Q: What chemical problem does this site on a Pseudomonas phage tail assembly chaperone pose for a binder?

A: Its strands and loops mix aromatic rings, leucines and prolines with acidic side chains. A binder has to cover the greasy parts while leaving the carboxylates either water or polar partners.

Q: The target sequence is: MSAVQLFYCLPSGQFYGSWLGDPEEDHNELSERGYIEVPSAPESTKYYWDAELQAFYLPPSAEDERKWRDELLPVYGALRDRHRDEIELGRGTTLTSAQYAELLALLQALRDWPQSELFPATEHRPVAPDWLAELTH

The starting nanobody, numbered sequentially along its chain, is: ELQLVESGGGLVQAGGSLTVSCAASGFTFSDNPMGWSRQAPGKERELVAAISFDGITNYADTVKGRFTISRDNAKNTLYLQMNSLKPEDTAMYYCAKPSFIGPKRILYWGQGTQVTVSG

Here is the predicted structure of the unmutated complex.
Amino acid sequence: MSAVQLFYCLPSGQFYGSWLGDPEEDHNELSERGYIEVPSAPESTKYYWDAELQAFYLPPSAEDERKWRDELLPVYGALRDRHRDEIELGRGTTLTSAQYAELLALLQALRDWPQSELFPATEHRPVAPDWLAELTH
Amino acid sequence: ELQLVESGGGLVQAGGSLTVSCAASGFTFSDNPMGWSRQAPGKERELVAAISFDGITNYADTVKGRFTISRDNAKNTLYLQMNSLKPEDTAMYYCAKPSFIGPKRILYWGQGTQVTVSG
Repeated sequence: MSAVQLFYCLPSGQFYGSWLGDPEEDHNELSERGYIEVPSAPESTKYYWDAELQAFYLPPSAEDERKWRDELLPVYGALRDRHRDEIELGRGTTLTSAQYAELLALLQALRDWPQSELFPATEHRPVAPDWLAELTH
Repeated sequence: ELQLVESGGGLVQAGGSLTVSCAASGFTFSDNPMGWSRQAPGKERELVAAISFDGITNYADTVKGRFTISRDNAKNTLYLQMNSLKPEDTAMYYCAKPSFIGPKRILYWGQGTQVTVSG
């Protein structure tokens, strides 16, 4: 029987699931546990219901932010290693001294990201300078 | 840097229409729900309308059938079309989104745009 599609979130706001069922029986049990009926299902159980906006949102994930940081360290680390080799060889360098200092600051900010008070808020990630983004394309 | 900039407010006669918009920058607009809230003088701020990341809308009872929220993900812009305006719709209108300070969720607001309905 495909009569009624029901959608609920956990009391925390996290999306719990959807099913076909008898609204009276299922609603009473879930309501007693503090579950929240919502009008639709989001893409996954990673989404949370925002009662103030009456909409789903995706909170930032510490695991995903660490993964993002871990993927960038070797990319920028290779540029640091190249600069060090160029200095040791006594040759002209690809980066200026100012650019190299900015690169080192970015690498340190990336290493420290998980300890930041702003972690894991994606909007506050360490930001690469424009010249670096262009160079790594 | 995160910015929400509302515009399009003004003076309108009762029964009239007005569209306000919100230009967003500094975040991935298409991944976020967005909403409109309003605050009249001497009253608490109230949610007017919200739209999910995938376009599902919700409205306060006081505006259902009169107001339409929409989004243009290509332009990073949120809209509120207001029809059949009443004097009680007079308020400062704010665009809002969930934001975070560390793991703590907060609502981030723009500066607002004034809508005044006369008559």

How do they meet?

A: Every structure and binding outcome here is a computer prediction, not a measurement. The binder's P33, L47, A50, P98, F100 and L107 gather around the target's L53 and Y57. In CDR3, K97 and S99 engage the target's E123, while R105 forms salt bridges with the target's D50 and E52. Each candidate is compared with the template, the best design so far.

Q: What does I56G+P98L do?

A: It comes out far behind in the prediction. In the template, I56 in CDR2 grazes the target's S40, and P98 in CDR3 rests on the target's L53 and Y57. The candidate has no reliable bound structure, so contacts cannot show which mutation is responsible. Neither is kept.

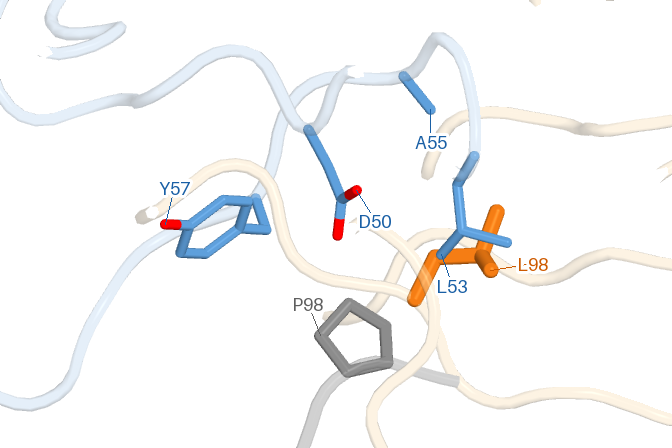
P98L is laid onto the template's pose near the target's L53 and Y57, with the old side chain gray, the new one orange and target residues blue. Only one of the repeated predictions is pictured each time, with dashes for its possible hydrogen bonds; the text follows the consensus of the predictions, so the two can differ.

Q: And P98V+G102L?

A: This pair scores far below the template and is dropped. It replaces the same proline and enlarges G102, a CDR3 residue that skims the target's loop from E117 to A121. Leucine may crowd that loop, but no convincing complex emerges to show it.

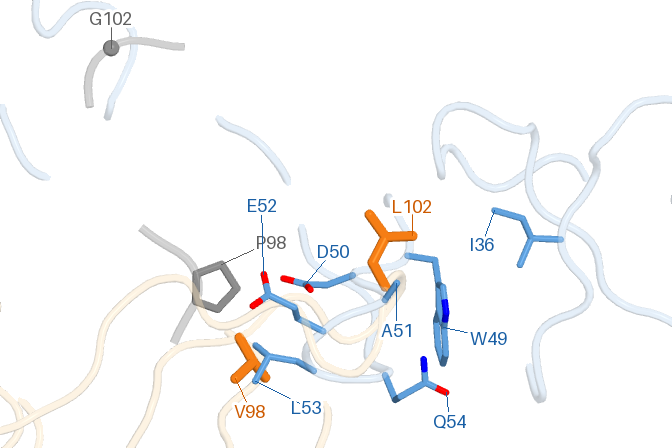
P98V+G102L is overlaid on the template's pose, with the target's W49, D50 and L53.

Q: What about F53M?

A: It is expected to be a stronger binder and becomes the template. In CDR2, phenylalanine lies against the target's E43 and Y47, whereas methionine keeps only Y47. The binder's P33 also gains contact with the target's A55. A flexible hydrophobic chain may suit the tyrosine while letting the nanobody settle more comfortably.

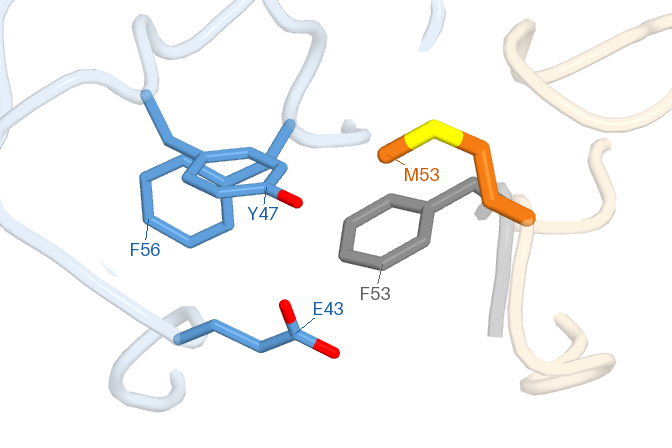
F53M is shown with the target's E43, Y47 and F56.

Q: How does P103Y+I106K fare?

A: It comes out ahead in the prediction, and both CDR3 mutations carry forward. P103 only brushes the target's F119 and P120, but tyrosine packs against P120, a common pairing of rings. Position 106 has no lasting target contact before or after.

Elsewhere, G102 gains a backbone-to-backbone hydrogen bond with the target's L118. R105 gains a hydrogen bond to the target's Y57 but loses its bridge to E52, and F100 leaves the target's P59. Tyrosine offers the more visible explanation, though the pair does not isolate it.

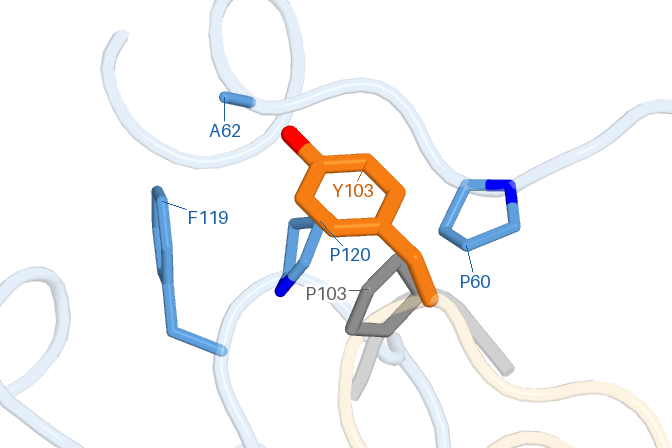
P103Y appears beside the target's P60, F119 and P120.

Q: What happens with G102Y?

A: The prediction is a much weaker binder, so glycine stays. G102 bonds to the backbone of the target's L118, and with tyrosine there the nanobody has no dependable placement. This single mutation suggests that the close approach needs glycine's small size or its unusual backbone freedom.

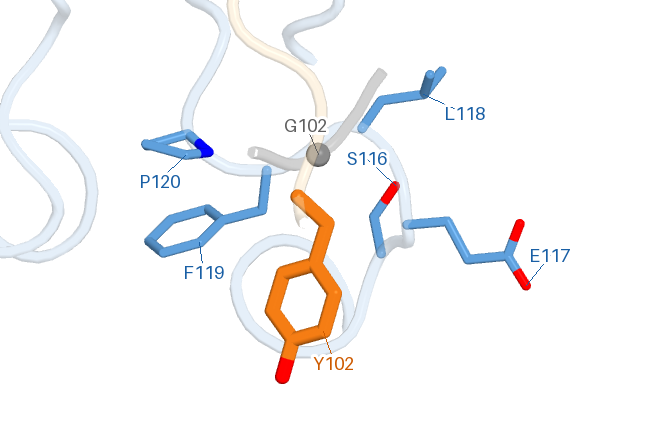
G102Y is drawn with the target's loop from S116 to P120.

Q: And K97T+F100H?

A: That scores far below the template and is set aside. Threonine, short and neutral, loses lysine's salt bridge to the target's E123. Histidine keeps phenylalanine's contact with the target's P60 and its backbone hydrogen bonds to E123 and H124, but no longer packs against Y57. Either the lost charge pair or the lost aromatic contact could matter.

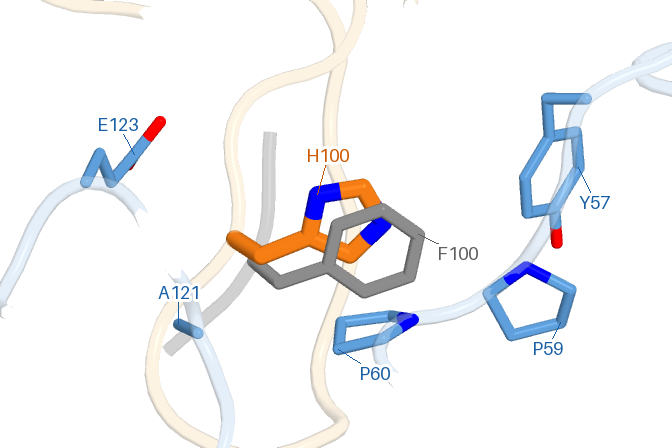
F100H is shown among the target's Y57, P60 and E123.

Q: What does R105K change?

A: It scores about level with the template, which keeps arginine. Lysine preserves the salt bridge to the target's D50 and the packing on Y57, while giving up the hydrogen bond to Y57 and the packing against D50. A positive charge on a long chain seems to do most of the job.

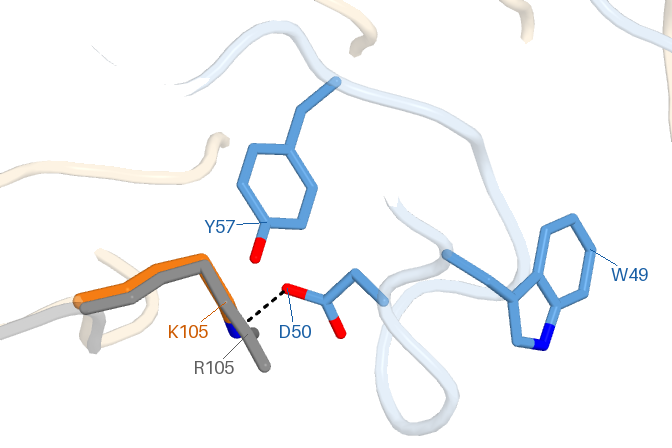
R105K appears with the target's W49, D50 and Y57.

Q: How about P98L+K106S?

A: This candidate scores above the template and replaces it. Proline at this stage touches only the target's L53, while leucine reaches D50, L53 and Y57, plausibly filling the space more fully. Position 106 still makes no steady contact, though an indirect contribution from serine remains possible. The earlier result for I56G+P98L may therefore reflect I56G or the different template.

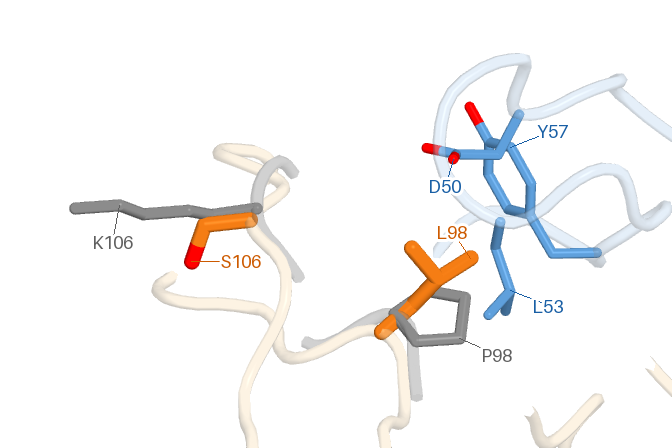
P98L+K106S is shown with the target's D50, L53 and Y57.

Q: What comes of N58D+G102P?

A: It falls far behind in the prediction and is not kept. The template's N58, in CDR2, hydrogen-bonds to the backbone of the target's Q54, and G102 to that of L118. Aspartate lacks asparagine's side-chain donor, while proline has no backbone NH and stiffens the loop. Both could hurt, but there is no trustworthy complex to inspect.

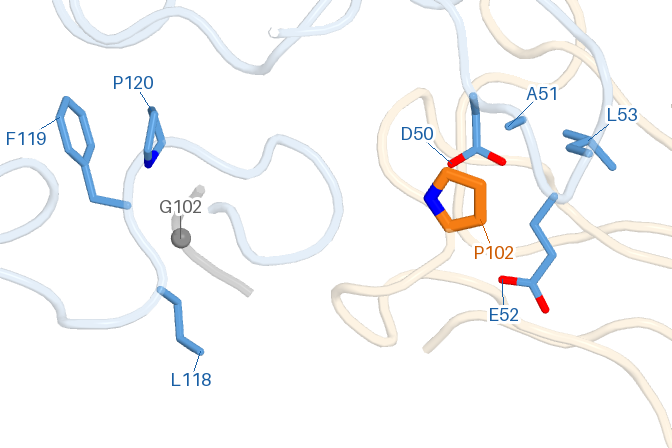
G102P is laid onto the template's pose, with target residues including L118, F119 and P120.

Q: And N58Y+L98K?

A: It is expected to be a much weaker binder, so the template stands. Tyrosine leans on the target's Q54 without asparagine's hydrogen bond. Lysine gains a salt bridge to the target's D50 but loses leucine's contact with L53.

CDR3 also gains packing, through F100 on the target's P59 and I101 on its L118 and H124. Yet the binder's S99, F100 and G102 lose their hydrogen bonds to the target's E123, H124 and L118, respectively. The new contacts apparently cannot repay those losses.

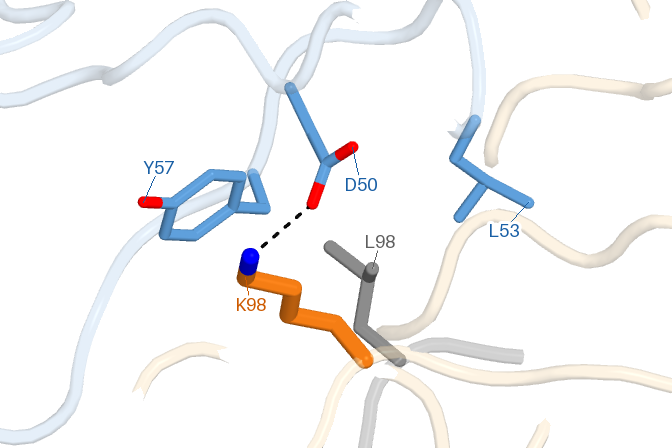
L98K is drawn beside the target's D50, L53 and Y57.

Q: Where does F100L+L107V land?

A: Far behind in the prediction, and neither mutation is retained. F100 sits against the target's Y57 and P60, and L107 against its E52 and L53. Both replacements are hydrophobic but smaller, so shape and reach may matter, although the candidate's position is too uncertain to tell.

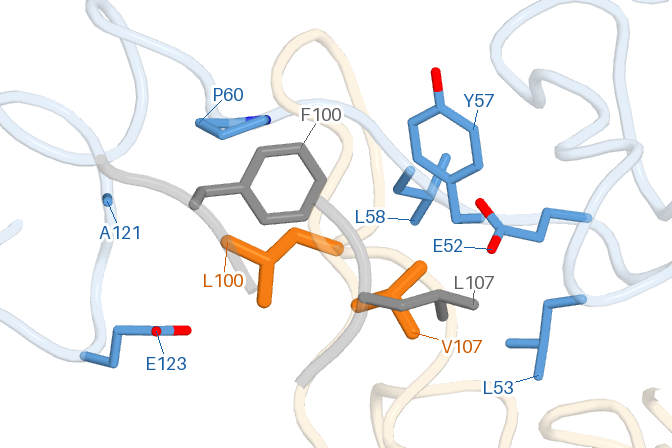
F100L+L107V is overlaid on the template's pose near the target's E52, L53, Y57 and P60.

Q: What about N58R+I101D?

A: Predicted binding is essentially unchanged, and the template stays. Arginine exchanges the bond to the target's Q54 for packing on P39 and a hydrogen bond to S40. In CDR3, I101 makes only glancing contact, whereas aspartate lies against the target's L118 and hydrogen-bonds to H124.

The binder's Y103 also reaches the target's P60, while R105 regains the target's E52 and lets go of Y57. Gains and losses appear to cancel.

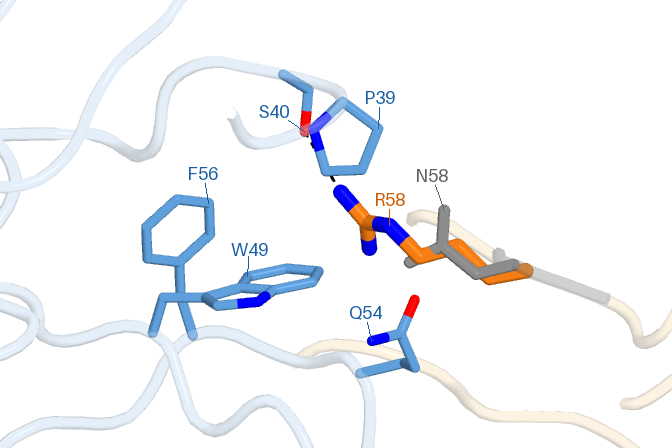
N58R is shown with the target's P39, S40 and Q54.

Q: How does F100M+G102M do?

A: It scores far below the template and is discarded. It removes the ring that meets the target's Y57 and P60, and adds a side chain where the binder's backbone bonds to the target's L118. No clear binding mode emerges. Given G102Y, losing glycine could be enough, so methionine at 100 cannot be judged separately.

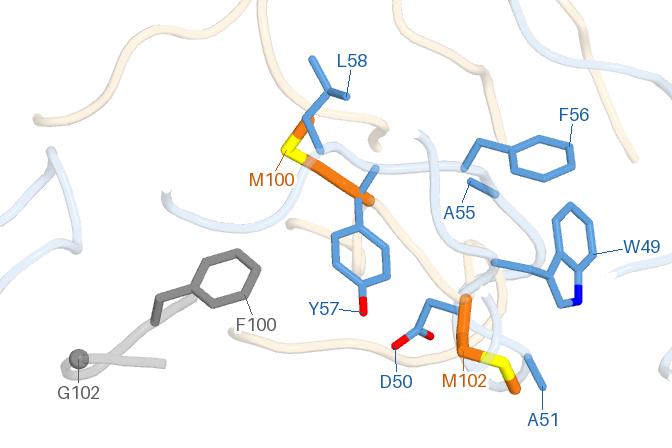
F100M+G102M is placed on the template's pose, with the target's A55, F56 and Y57.

Q: And I101Y+G102E?

A: A much weaker binder is expected, and the template is unchanged. I101 lightly touches the target's loop around L118, next to G102's backbone bond. The mutations add bulk there, plus a negative charge near the target's E117. With no reliable complex, the lost glycine is again a suspect.

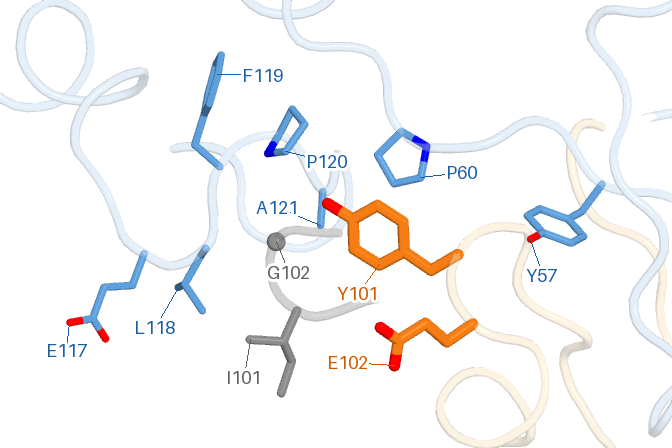
I101Y+G102E is laid onto the template's pose beside the target's E117 to A121.

Q: What does N58Q+L107T give?

A: It comes out far behind in the prediction and is dropped. Glutamine's extra carbon might misplace the amide that bonds to the target's Q54, while threonine offers less hydrophobic surface than leucine to the target's L53. The candidate has no settled placement, so the cause remains open.

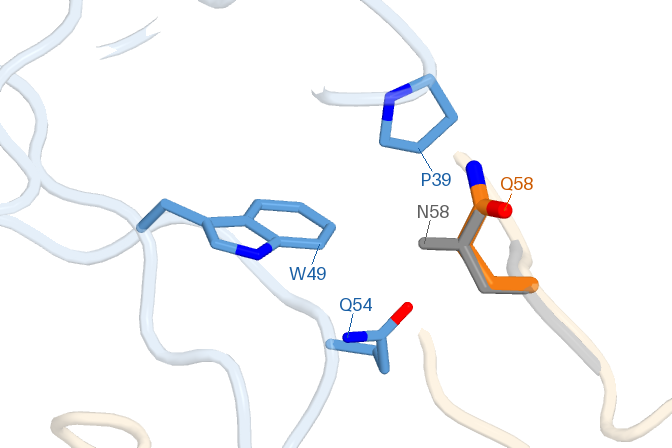
N58Q is overlaid on the template's pose near the target's P39, W49 and Q54.

Q: How about P33F+Y103N?

A: This scores far below the template, which keeps both residues. P33 in CDR1 nestles against the target's L53, A55 and Y57, where phenylalanine may be too large. Asparagine removes the ring that rests on the target's P120. No credible complex is available to distinguish those effects.

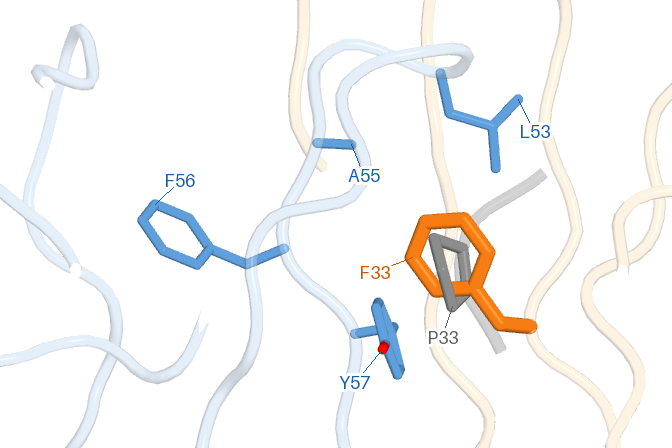
P33F appears with the target's L53, A55 and Y57.

Q: And I56V+L98K?

A: It is expected to bind far more weakly and is not adopted. Valine trims a residue that hardly reaches the target's S40, and lysine puts a charge where leucine packs on the target's D50, L53 and Y57. The new contacts cannot be reliably modelled. Both candidates containing L98K fare badly, which casts suspicion on lysine without isolating it.

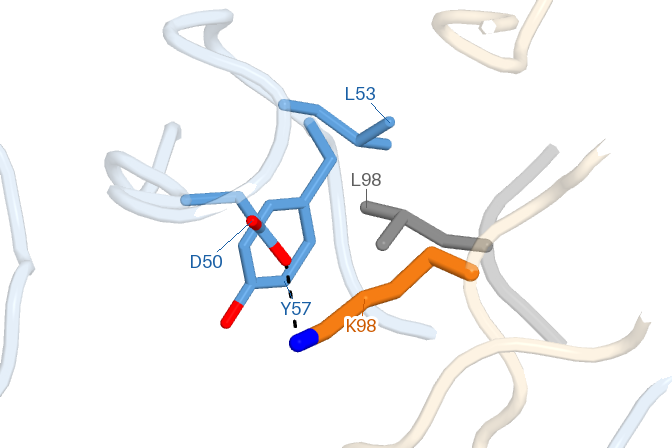
L98K is shown with the target's D50, L53 and Y57.

Q: Which design is best overall?

A: The one carrying F53M+P98L+P103Y+I106S relative to the start. It scores far above the starting nanobody, and its interface is predicted with confidence. Its sequence is: ELQLVESGGGLVQAGGSLTVSCAASGFTFSDNPMGWSRQAPGKERELVAAISMDGITNYADTVKGRFTISRDNAKNTLYLQMNSLKPEDTAMYYCAKLSFIGYKRSLYWGQGTQVTVSG

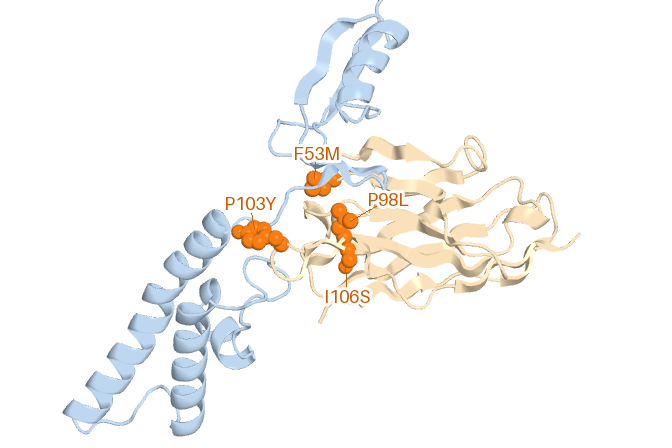
The whole final complex shows the target in pale blue and the binder in pale orange, with side chains that differ from the start as orange spheres.

Q: What does this target want from a binder?

A: The predictions favor close hydrophobic cover around the target's L53 and Y57, supplied by the binder's compact P33, aromatic F100 and leucines at 47, 98 and 107. They also favor flexible M53 against the target's Y47, and the best design sets aromatic Y103 against the target's P120.

Around that patch, they favor polar partners: K97 and S99 for the target's E123, and arginine or lysine at 105 for its D50. N58 bonds to the backbone of the target's Q54, although arginine is tolerated there alongside I101D. Position 106 makes no steady contact.

Above all, they favor keeping glycine at 102, where the binder's backbone meets the target's L118, since every candidate that replaces it falls far behind. Less certainly, because the evidence comes from paired mutations, they argue against losing the charge at 97, adding one at 98, enlarging 33, or shrinking the hydrophobic side chains at 100 and 107.